The surface covered by this nanobody (VHH) is a helical patch with an adjoining loop, on an MGMT family protein from Gammaproteobacteria. All structures and outcomes here come from computer prediction, not from experiment.

Target sequence, possibly one domain of the protein: MDKPQKIISVVKLIPKGSVASYGQVADLAGLPRRARLVGKVLREADDSSLPWHRVLRANGTIAFEAQSEQGQHQTARLNQEGIVVVSNKVDLKKYQWQPSLTEILLQLNY

Starting nanobody: EVQLVESGGGVVQPGGSLRLSCVASRITVSKKDMAWYRQTPGNQRDWLATIETDGSAVYADSVKGRFTVSRDNAKNTVYLQMNSLRPEDTALYYCRDYKGRYWGQGTLVTVSS

Predicted structure:
């Protein structure tokens, strides 16, 4: 699997109602310190089923301005899943995805 | 060569209703997140609503509770039901694949007393 496919595979595993950071996705994809690549891959992906809205900055902030089209849309998608967004930020202590290492290794065919 | 044809706009009094239609070609509306936008002169297009591939819908706060997005997969058509219209809803309305880049000509909605 090439690097973009690894990233997409990890993002597809994020459950409804949970979020992950760009860095967390990169780490789980076996691409440590490649958080910018995660952003690029998600921006360029042409897969409508990809839950890109569940990926946030490391502090829980949505990467788009709150009043922008993309920020409002992402906020609306998160709220629909029961994820509370306040001031463009999600409480990671409550909503951050916490997969076991065993679960990830079994799901991603490393 | 994606084509999007919006229709159903017109002149309506405040408090009235309209249903807009968006007929798509060269994309399958059931396989895309399809969105509605509106634009007033001199301003950027504002996102209003998206119907997702699983059939669920999300709305901008400005229209939530008044507008409803839906689709008919057999007709490859997306709809926007607009209720309780206000003069500030006067705009040119567009649909689009949310991640796409193609725009139609839009359909004009005028809400005036």
């Amino acid at each position: 699997m090439d690097k973009p496919q690894k990233i997409i595979s990890v993002v597809k595993l994020i459950p409804k109602g949970s979020v992950a950071s760009y860095g967390q996705v990169a780490d789980l994809a076996g691409l440590p310190r490649r958080a910018r690549l995660v952003g690029k891959v998600l921006r360029e992906a042409d897969d409508s089923s990809l839950p890109w809205h569940r990926v946030l900055r490391a502090n829980g902030t949505i990467a788009f301005e709150a009043q922008s089209e993309q920020g409002q849309h992402q906020t609306a998608r998160l709220n629909q899943e029961g994820i509370v967004v306040v001031s463009n930020k999600v409480d990671l202590k409550k909503y951050q995805w916490q997969p076991s290492l065993t679960e990830i290794l079994l799901q991603l065919n490393y | 060569e994606v084509q999007l044809v919006e229709s159903g706009g017109g002149v309506v009094q405040p408090g009235g209703s309209l249903r807009l239609s968006c007929v798509a070609s060269r994309i399958t509306v059931s396989k895309k997140d399809m969105a509605w936008y509106r634009q007033t002169p001199g301003n950027q297009r504002d996102w209003l609503a998206t119907i997702e591939t699983d059939g669920s819908a999300v709305y901008a706060d400005s229209v939530k509770g008044r507008f409803t997005v839906s689709r008919d997969n057999a007709k490859n058509t997306v709809y926007l039901q607009m209720n309780s219209l206000r003069p500030e809803d006067t705009a040119l309305y567009y649909c689009r694949d949310y991640k796409g880049r193609y725009w139609g000509q839009g359909t004009l909605v005028t809400v005036s007393s």

Numbering runs sequentially along each chain, not by an antibody scheme. Every mutation is in the binder, and each mutant is compared with the template, the best design so far.

At the start, the binder's framework residues Tyr37 and Trp47 lie against the target's Glu69, which also forms a salt bridge with Arg96 of CDR3. CDR2 reaches the target's His73, Ala76, Arg77 and Gln80.

Against the template, Lys32His + Tyr98Gly is predicted to give a poorer binder. Lys32, in CDR1, grazes the target's Asp46 and Ser48, while Tyr98, in CDR3, packs against Glu69 and His73 and hydrogen-bonds to the latter. Removing that ring may be costly, but the mutant has no reliable pose and the two effects cannot be separated.

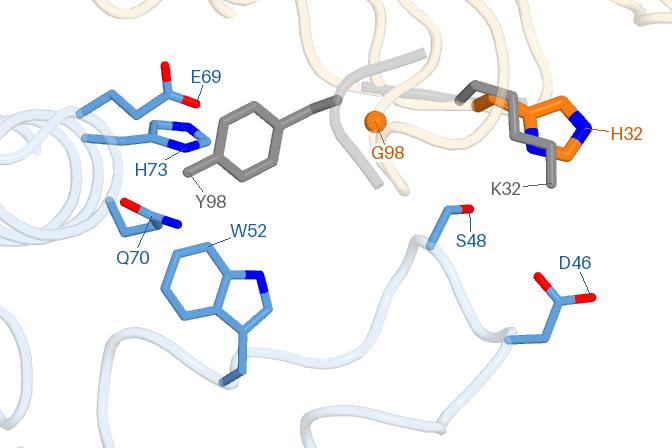
Lys32His + Tyr98Gly near the target's Asp46, Ser48, Glu69 and His73, with old side chains gray, new ones orange and target residues blue. Each close-up shows one of several predicted models, with close polar atoms joined by dashes; a bond that most other predictions lack is treated as absent in the text.

Ser56Gln, placed in the template, leaves predicted binding about where it was. This CDR2 serine only brushes the target's Gln80, so there may be little to lose, though the glutamine's placement is uncertain.

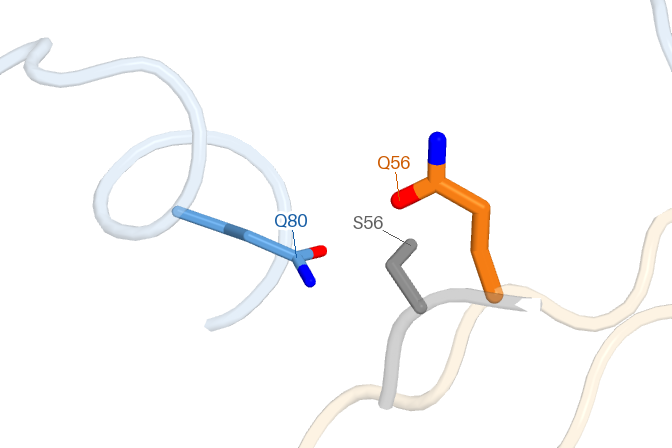
Ser56Gln beside the target's Gln80.

Glu52Thr reads as a probable gain in predicted affinity. In CDR2, threonine keeps the glutamate's packing against the target's Arg77 but gives up the salt bridge, and the binder's Thr50 and Tyr98 lose contacts too. These losses do not explain the gain. The mutant becomes the template.

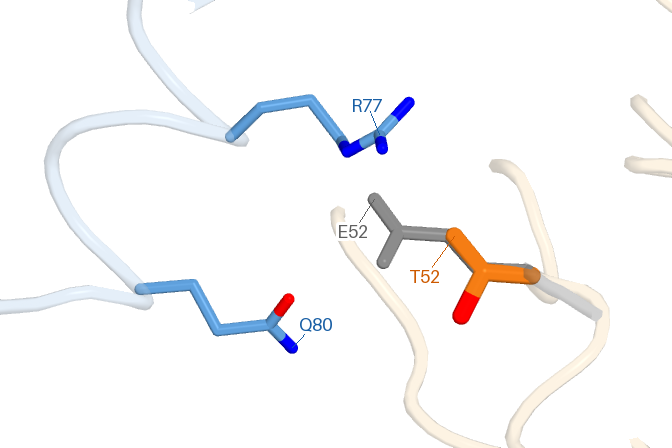
Glu52Thr with the target's Arg77 and Gln80.

With Thr50Glu + Arg96Ile, modelled binding is greatly diminished. Thr50, in CDR2, hydrogen-bonds to the target's His73, and Arg96 pairs with Glu69. No dependable pose emerges, but adding an acid while removing a base plausibly disfavors this acidic part of the target.

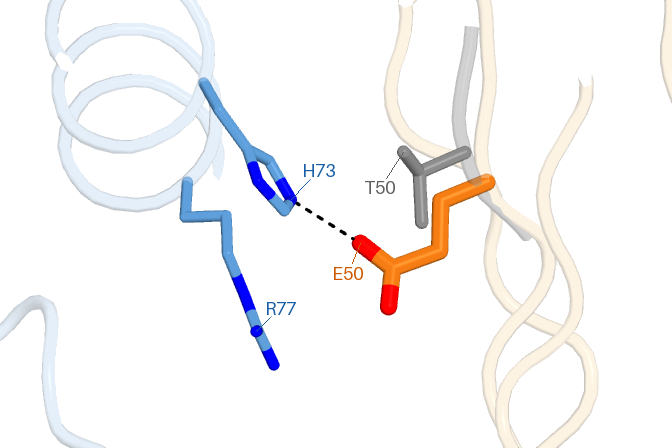
Thr50Glu with the target's His73 and Arg77.

Carrying Ser56Asn + Val58Arg, the binder is predicted to be severely impaired. Val58, in CDR2, packs against the target's Ala76, Arg77 and Gln80, far more contact than Ser56 makes. A long cation could crowd this helix and repel Arg77, although the pose is unresolved and neither mutation is tested alone.

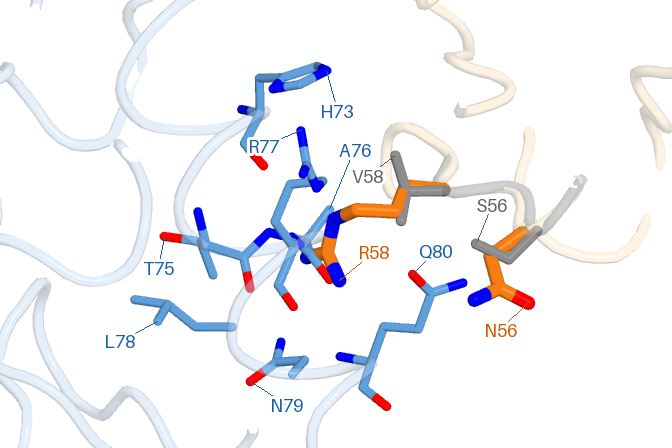
Ser56Asn + Val58Arg laid onto the template's pose, near the target's Ala76, Arg77 and Gln80.

Thr50Glu by itself is predicted to make a much poorer binder. It is therefore enough for a large loss even with Arg96 intact. The mutant cannot be placed with confidence, but a longer, charged side chain probably fits badly where threonine meets the target's His73.

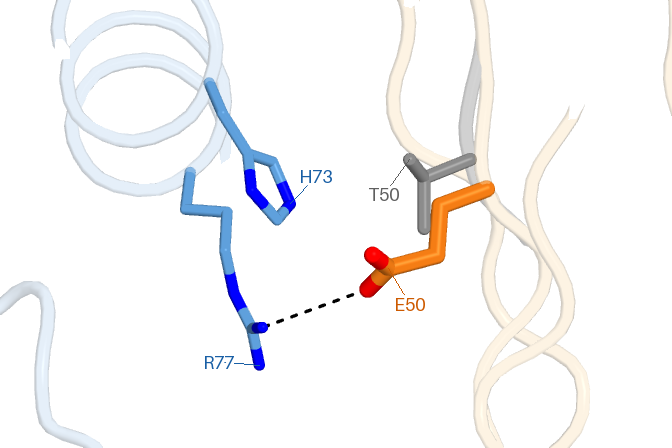
Thr50Glu alone, facing the target's His73 and Arg77.

Ala57Val + Tyr59Phe leaves computed binding essentially unmoved. Both sit in CDR2. Position 57 keeps its hydrogen bond to the target's Gln80, which uses the binder's backbone, and either ring at 59 just skims Ala76.

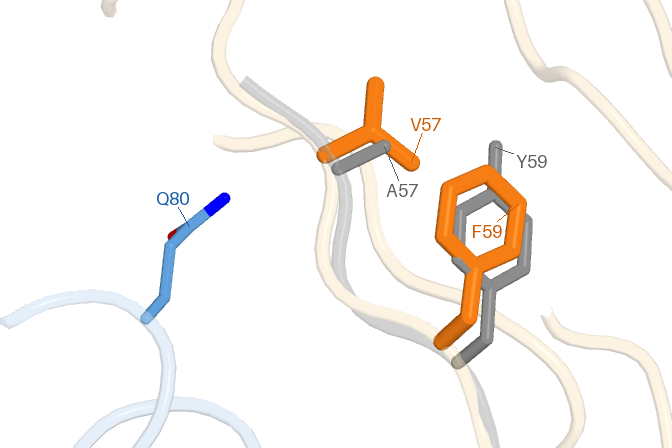
Ala57Val + Tyr59Phe, with the target's Gln80.

Tyr98Trp probably makes no real difference to predicted affinity. In this template, tyrosine packs against the target's Trp52 and His73. The larger indole adds Glu69, while the binder's Thr50 gains packing on His73 and Thr53 on Ser48. The extra contact brings no clear benefit, and the template keeps tyrosine.

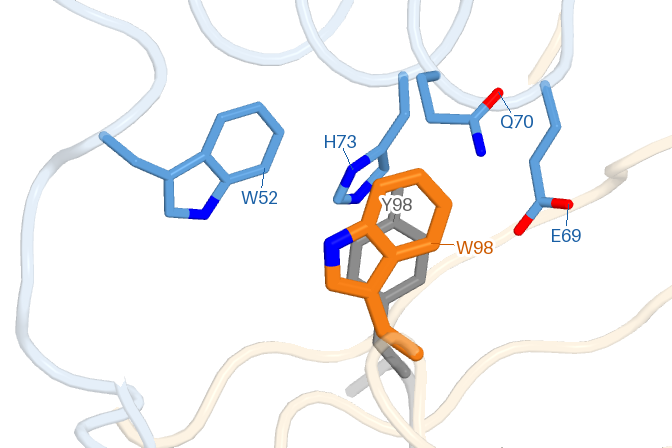
Tyr98Trp among the target's Trp52, Glu69 and His73.

With Ala57Ser, modelled binding is about the same. The backbone hydrogen bond to the target's Gln80 survives again, suggesting that the side chain here matters little.

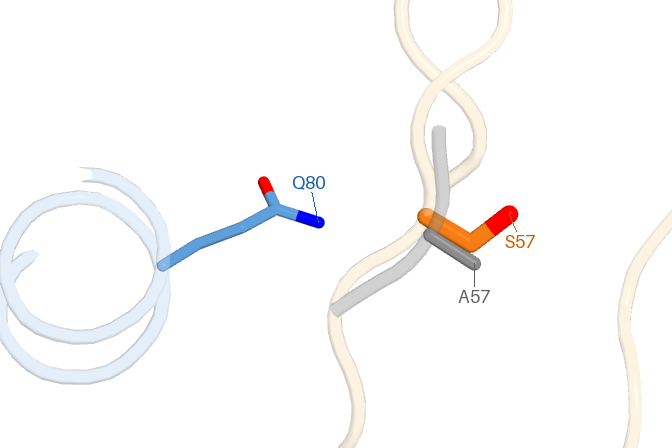
Ala57Ser beside the target's Gln80.

Carrying Lys32Asn + Tyr98Gln, the binder is expected to be badly impaired, and its pose is uncertain. Two neutral amides replace the charge near the target's Asp46 and the ring against Trp52 and His73. Either change could be responsible.

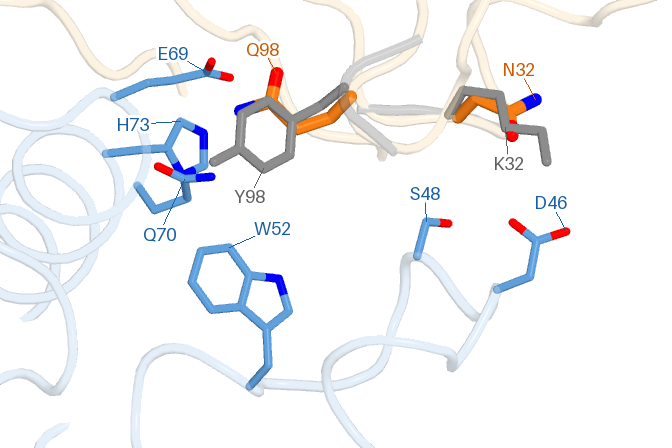
Lys32Asn + Tyr98Gln laid onto the template's pose, near the target's Asp46, Ser48, Trp52 and His73.

Asp33Ala + Tyr98Thr is predicted to yield a weaker binder. Alanine cannot make the salt bridge from CDR1's Asp33 to the target's Arg77, and threonine offers Trp52 and His73 much less surface than tyrosine. With two changes and no trustworthy pose, the cause stays open.

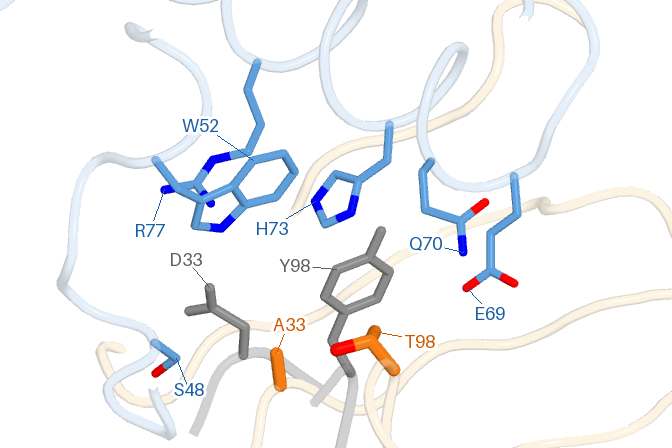
Asp33Ala + Tyr98Thr with the target's Trp52, His73 and Arg77.

Thr52Pro shifts predicted binding unfavorably. Threonine packs against the target's Arg77, whereas the proline mutant has no well-defined placement. Proline restricts the backbone and lacks an amide hydrogen, so it may distort CDR2.

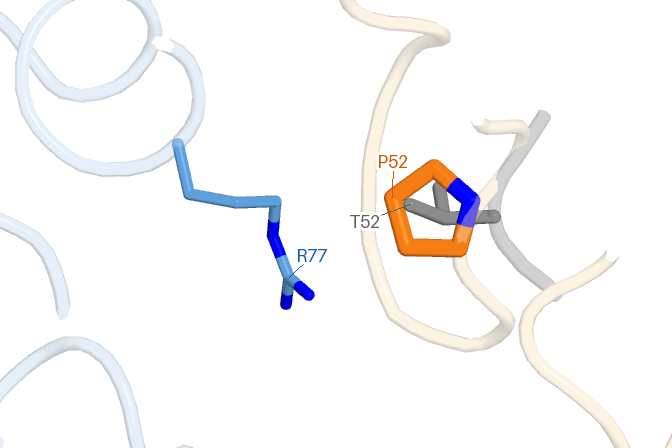
Thr52Pro next to the target's Arg77.

Tyr59Gln + Tyr98Val reads as a probable large loss of predicted affinity, with no settled pose. Tyr59 hardly reaches the target's Ala76, while Tyr98 lies against Trp52 and His73. Every mutant lacking a ring at 98 has fared worse, which suggests a need for one, though each carries a second mutation.

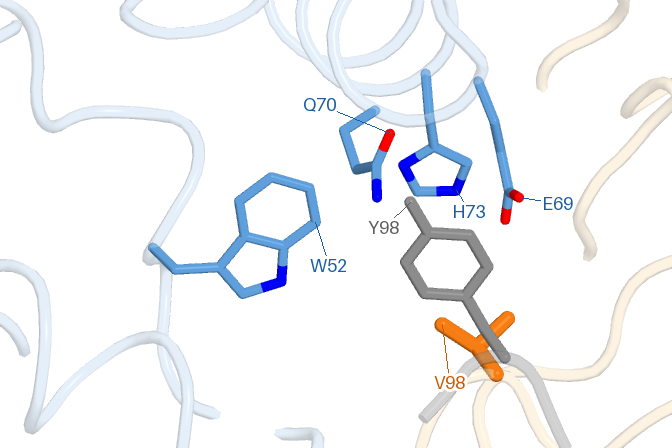
Tyr98Val laid onto the template's pose, near the target's Trp52, Glu69 and His73.

With Thr50Phe, computed binding is diminished. Phenylalanine cannot reproduce the hydrogen bond to the target's His73, and the model cannot place it reliably. As with glutamate, the side chain may simply be too large.

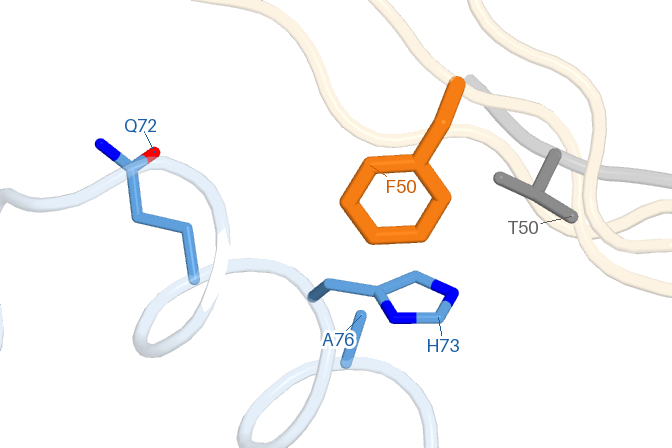
Thr50Phe near the target's Gln72, His73 and Ala76.

Carrying Asp33Gly, the binder is improved in predicted binding. The salt bridge to the target's Arg77 gives way to a backbone hydrogen bond with Ser48, which the binder's Thr52 and Thr53 now also engage. Thr50 trades its hydrogen bond to His73 for packing, Val58 leaves Gln80, and Tyr98 leaves His73. Removing the side chain seems to let the binder settle toward the target's loop. This mutant is the new template.

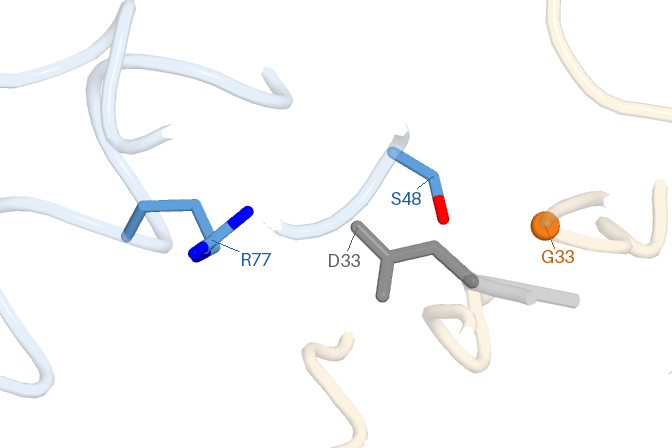
Asp33Gly with the target's Ser48 and Arg77.

Ser56Ile + Tyr98Trp is predicted to give a far better binder. Ser56 has no steady contact, and isoleucine only grazes the target's Arg77 and Gln80. Tyr98, which now packs against Asp46 and Ser48 and hydrogen-bonds to the target's Trp52, becomes an indole spanning Ser48, Trp52 and His73.

The binder's Val58 also reaches His73, although Gly33 loses its bond to Ser48, Trp47 leaves Ala76, and Asp97 comes near the like-charged Asp46. Bridging loop and helix is a plausible benefit, but tryptophan alone was neutral in an earlier template, so neither mutation can take sole credit. Both are carried forward.

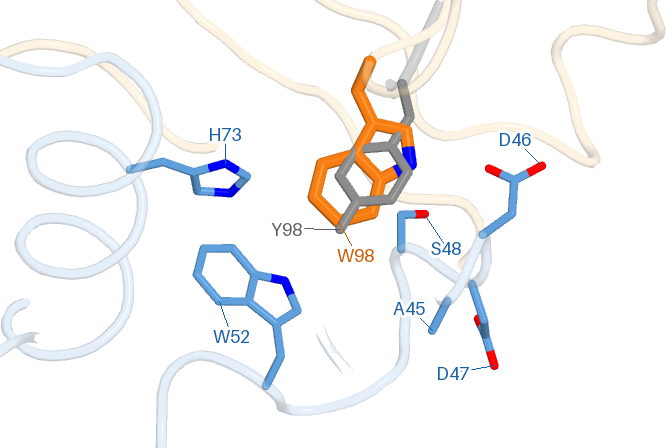
Tyr98Trp among the target's Asp46, Ser48, Trp52 and His73.

Thr50Pro shifts modelled binding sharply for the worse. Threonine here packs against the target's His73, and no credible pose is found with proline, which could disturb the strand leading into the CDR2 loop.

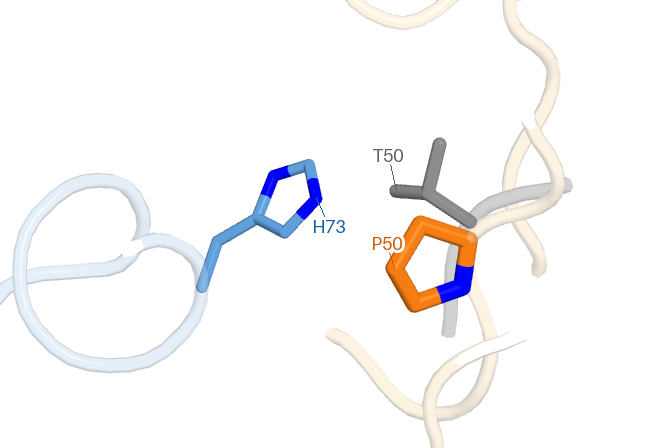
Thr50Pro facing the target's His73.

Lys32Asn on its own reads as a steep fall in predicted affinity. In this template, Lys32 forms a salt bridge with the target's Asp46, while asparagine makes no lasting contact. The binder's Arg101 pairs with Asp46 instead and Asp97 moves away from it, but this apparently does not make up for the lysine.

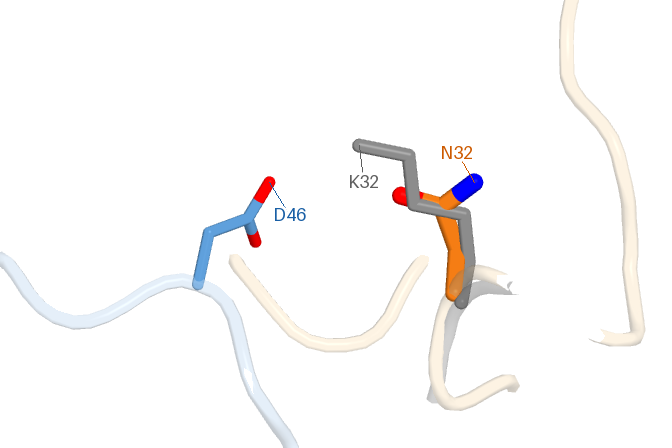
Lys32Asn beside the target's Asp46.

With Thr52Phe, predicted binding is strongly diminished. Threonine packs against the target's Ser48, whereas the ring lies against its Trp52, His73 and Arg77. The binder's Asp54 leaves Ser49 for a salt bridge with Arg77, Thr50 regains a hydrogen bond to His73, and Ala57 loses its bond to Gln80. The bulk seems to push CDR2 out of position despite the new contacts.

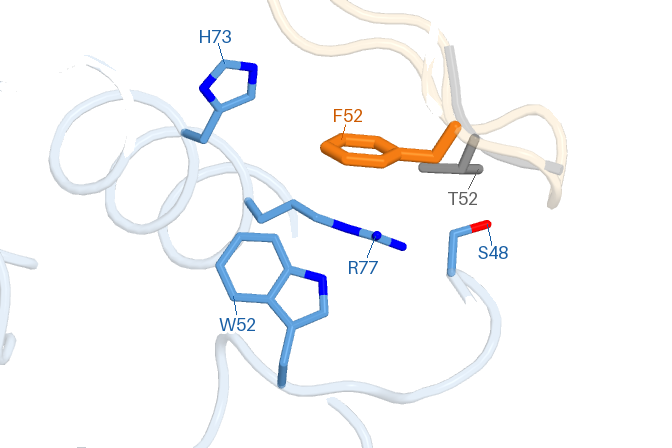
Thr52Phe among the target's Ser48, Trp52, His73 and Arg77.

The best design overall carries Asp33Gly + Glu52Thr + Ser56Ile + Tyr98Trp. It is predicted to bind far better than the starting nanobody, with a confidently modelled interface.

Final sequence: EVQLVESGGGVVQPGGSLRLSCVASRITVSKKGMAWYRQTPGNQRDWLATITTDGIAVYADSVKGRFTVSRDNAKNTVYLQMNSLRPEDTALYYCRDWKGRYWGQGTLVTVSS

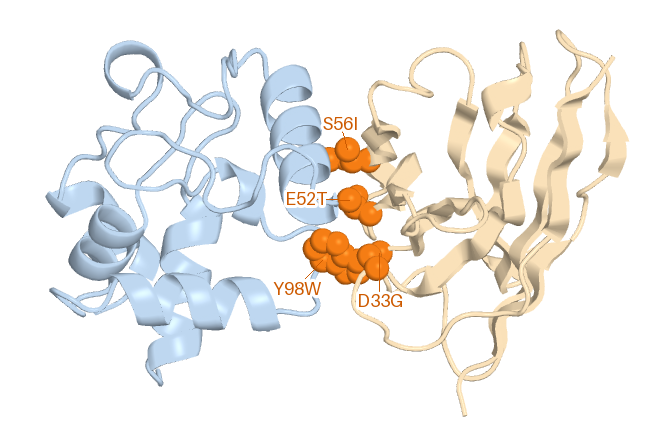
The final complex, with the target pale blue, the binder pale orange and the side chains that differ from the start as orange spheres.

The predictions favor a binder that holds both the target's loop and its helical face. On the loop, Asp46 is best met by a positive side chain, Lys32, supported by packing from Lys99, while Ser48 takes hydrogen bonds from Thr53. On the helix, Glu69 is held by the binder's Tyr37, Trp47 and Arg96, and compact Val58 covers His73, Ala76 and Arg77. Between these regions, the favored design places an aromatic ring at 98 against the target's Ser48, Trp52 and His73, with tryptophan accompanied by Ile56. Position 57 binds Gln80 through its backbone and tolerates alanine, serine or valine.

Small residues are favored at the center of the binder's face: glycine at 33 and threonine at 50 and 52. The predictions argue against bulk, proline or glutamate at 50 and 52, against losing the charge at 32 and, less directly, against arginine at 58 or a nonaromatic residue at 98. Salt bridges to the target's Arg77 appear dispensable, since predicted binding improves when either of the binder's acids at 33 and 52 gives way to the small residue favored there.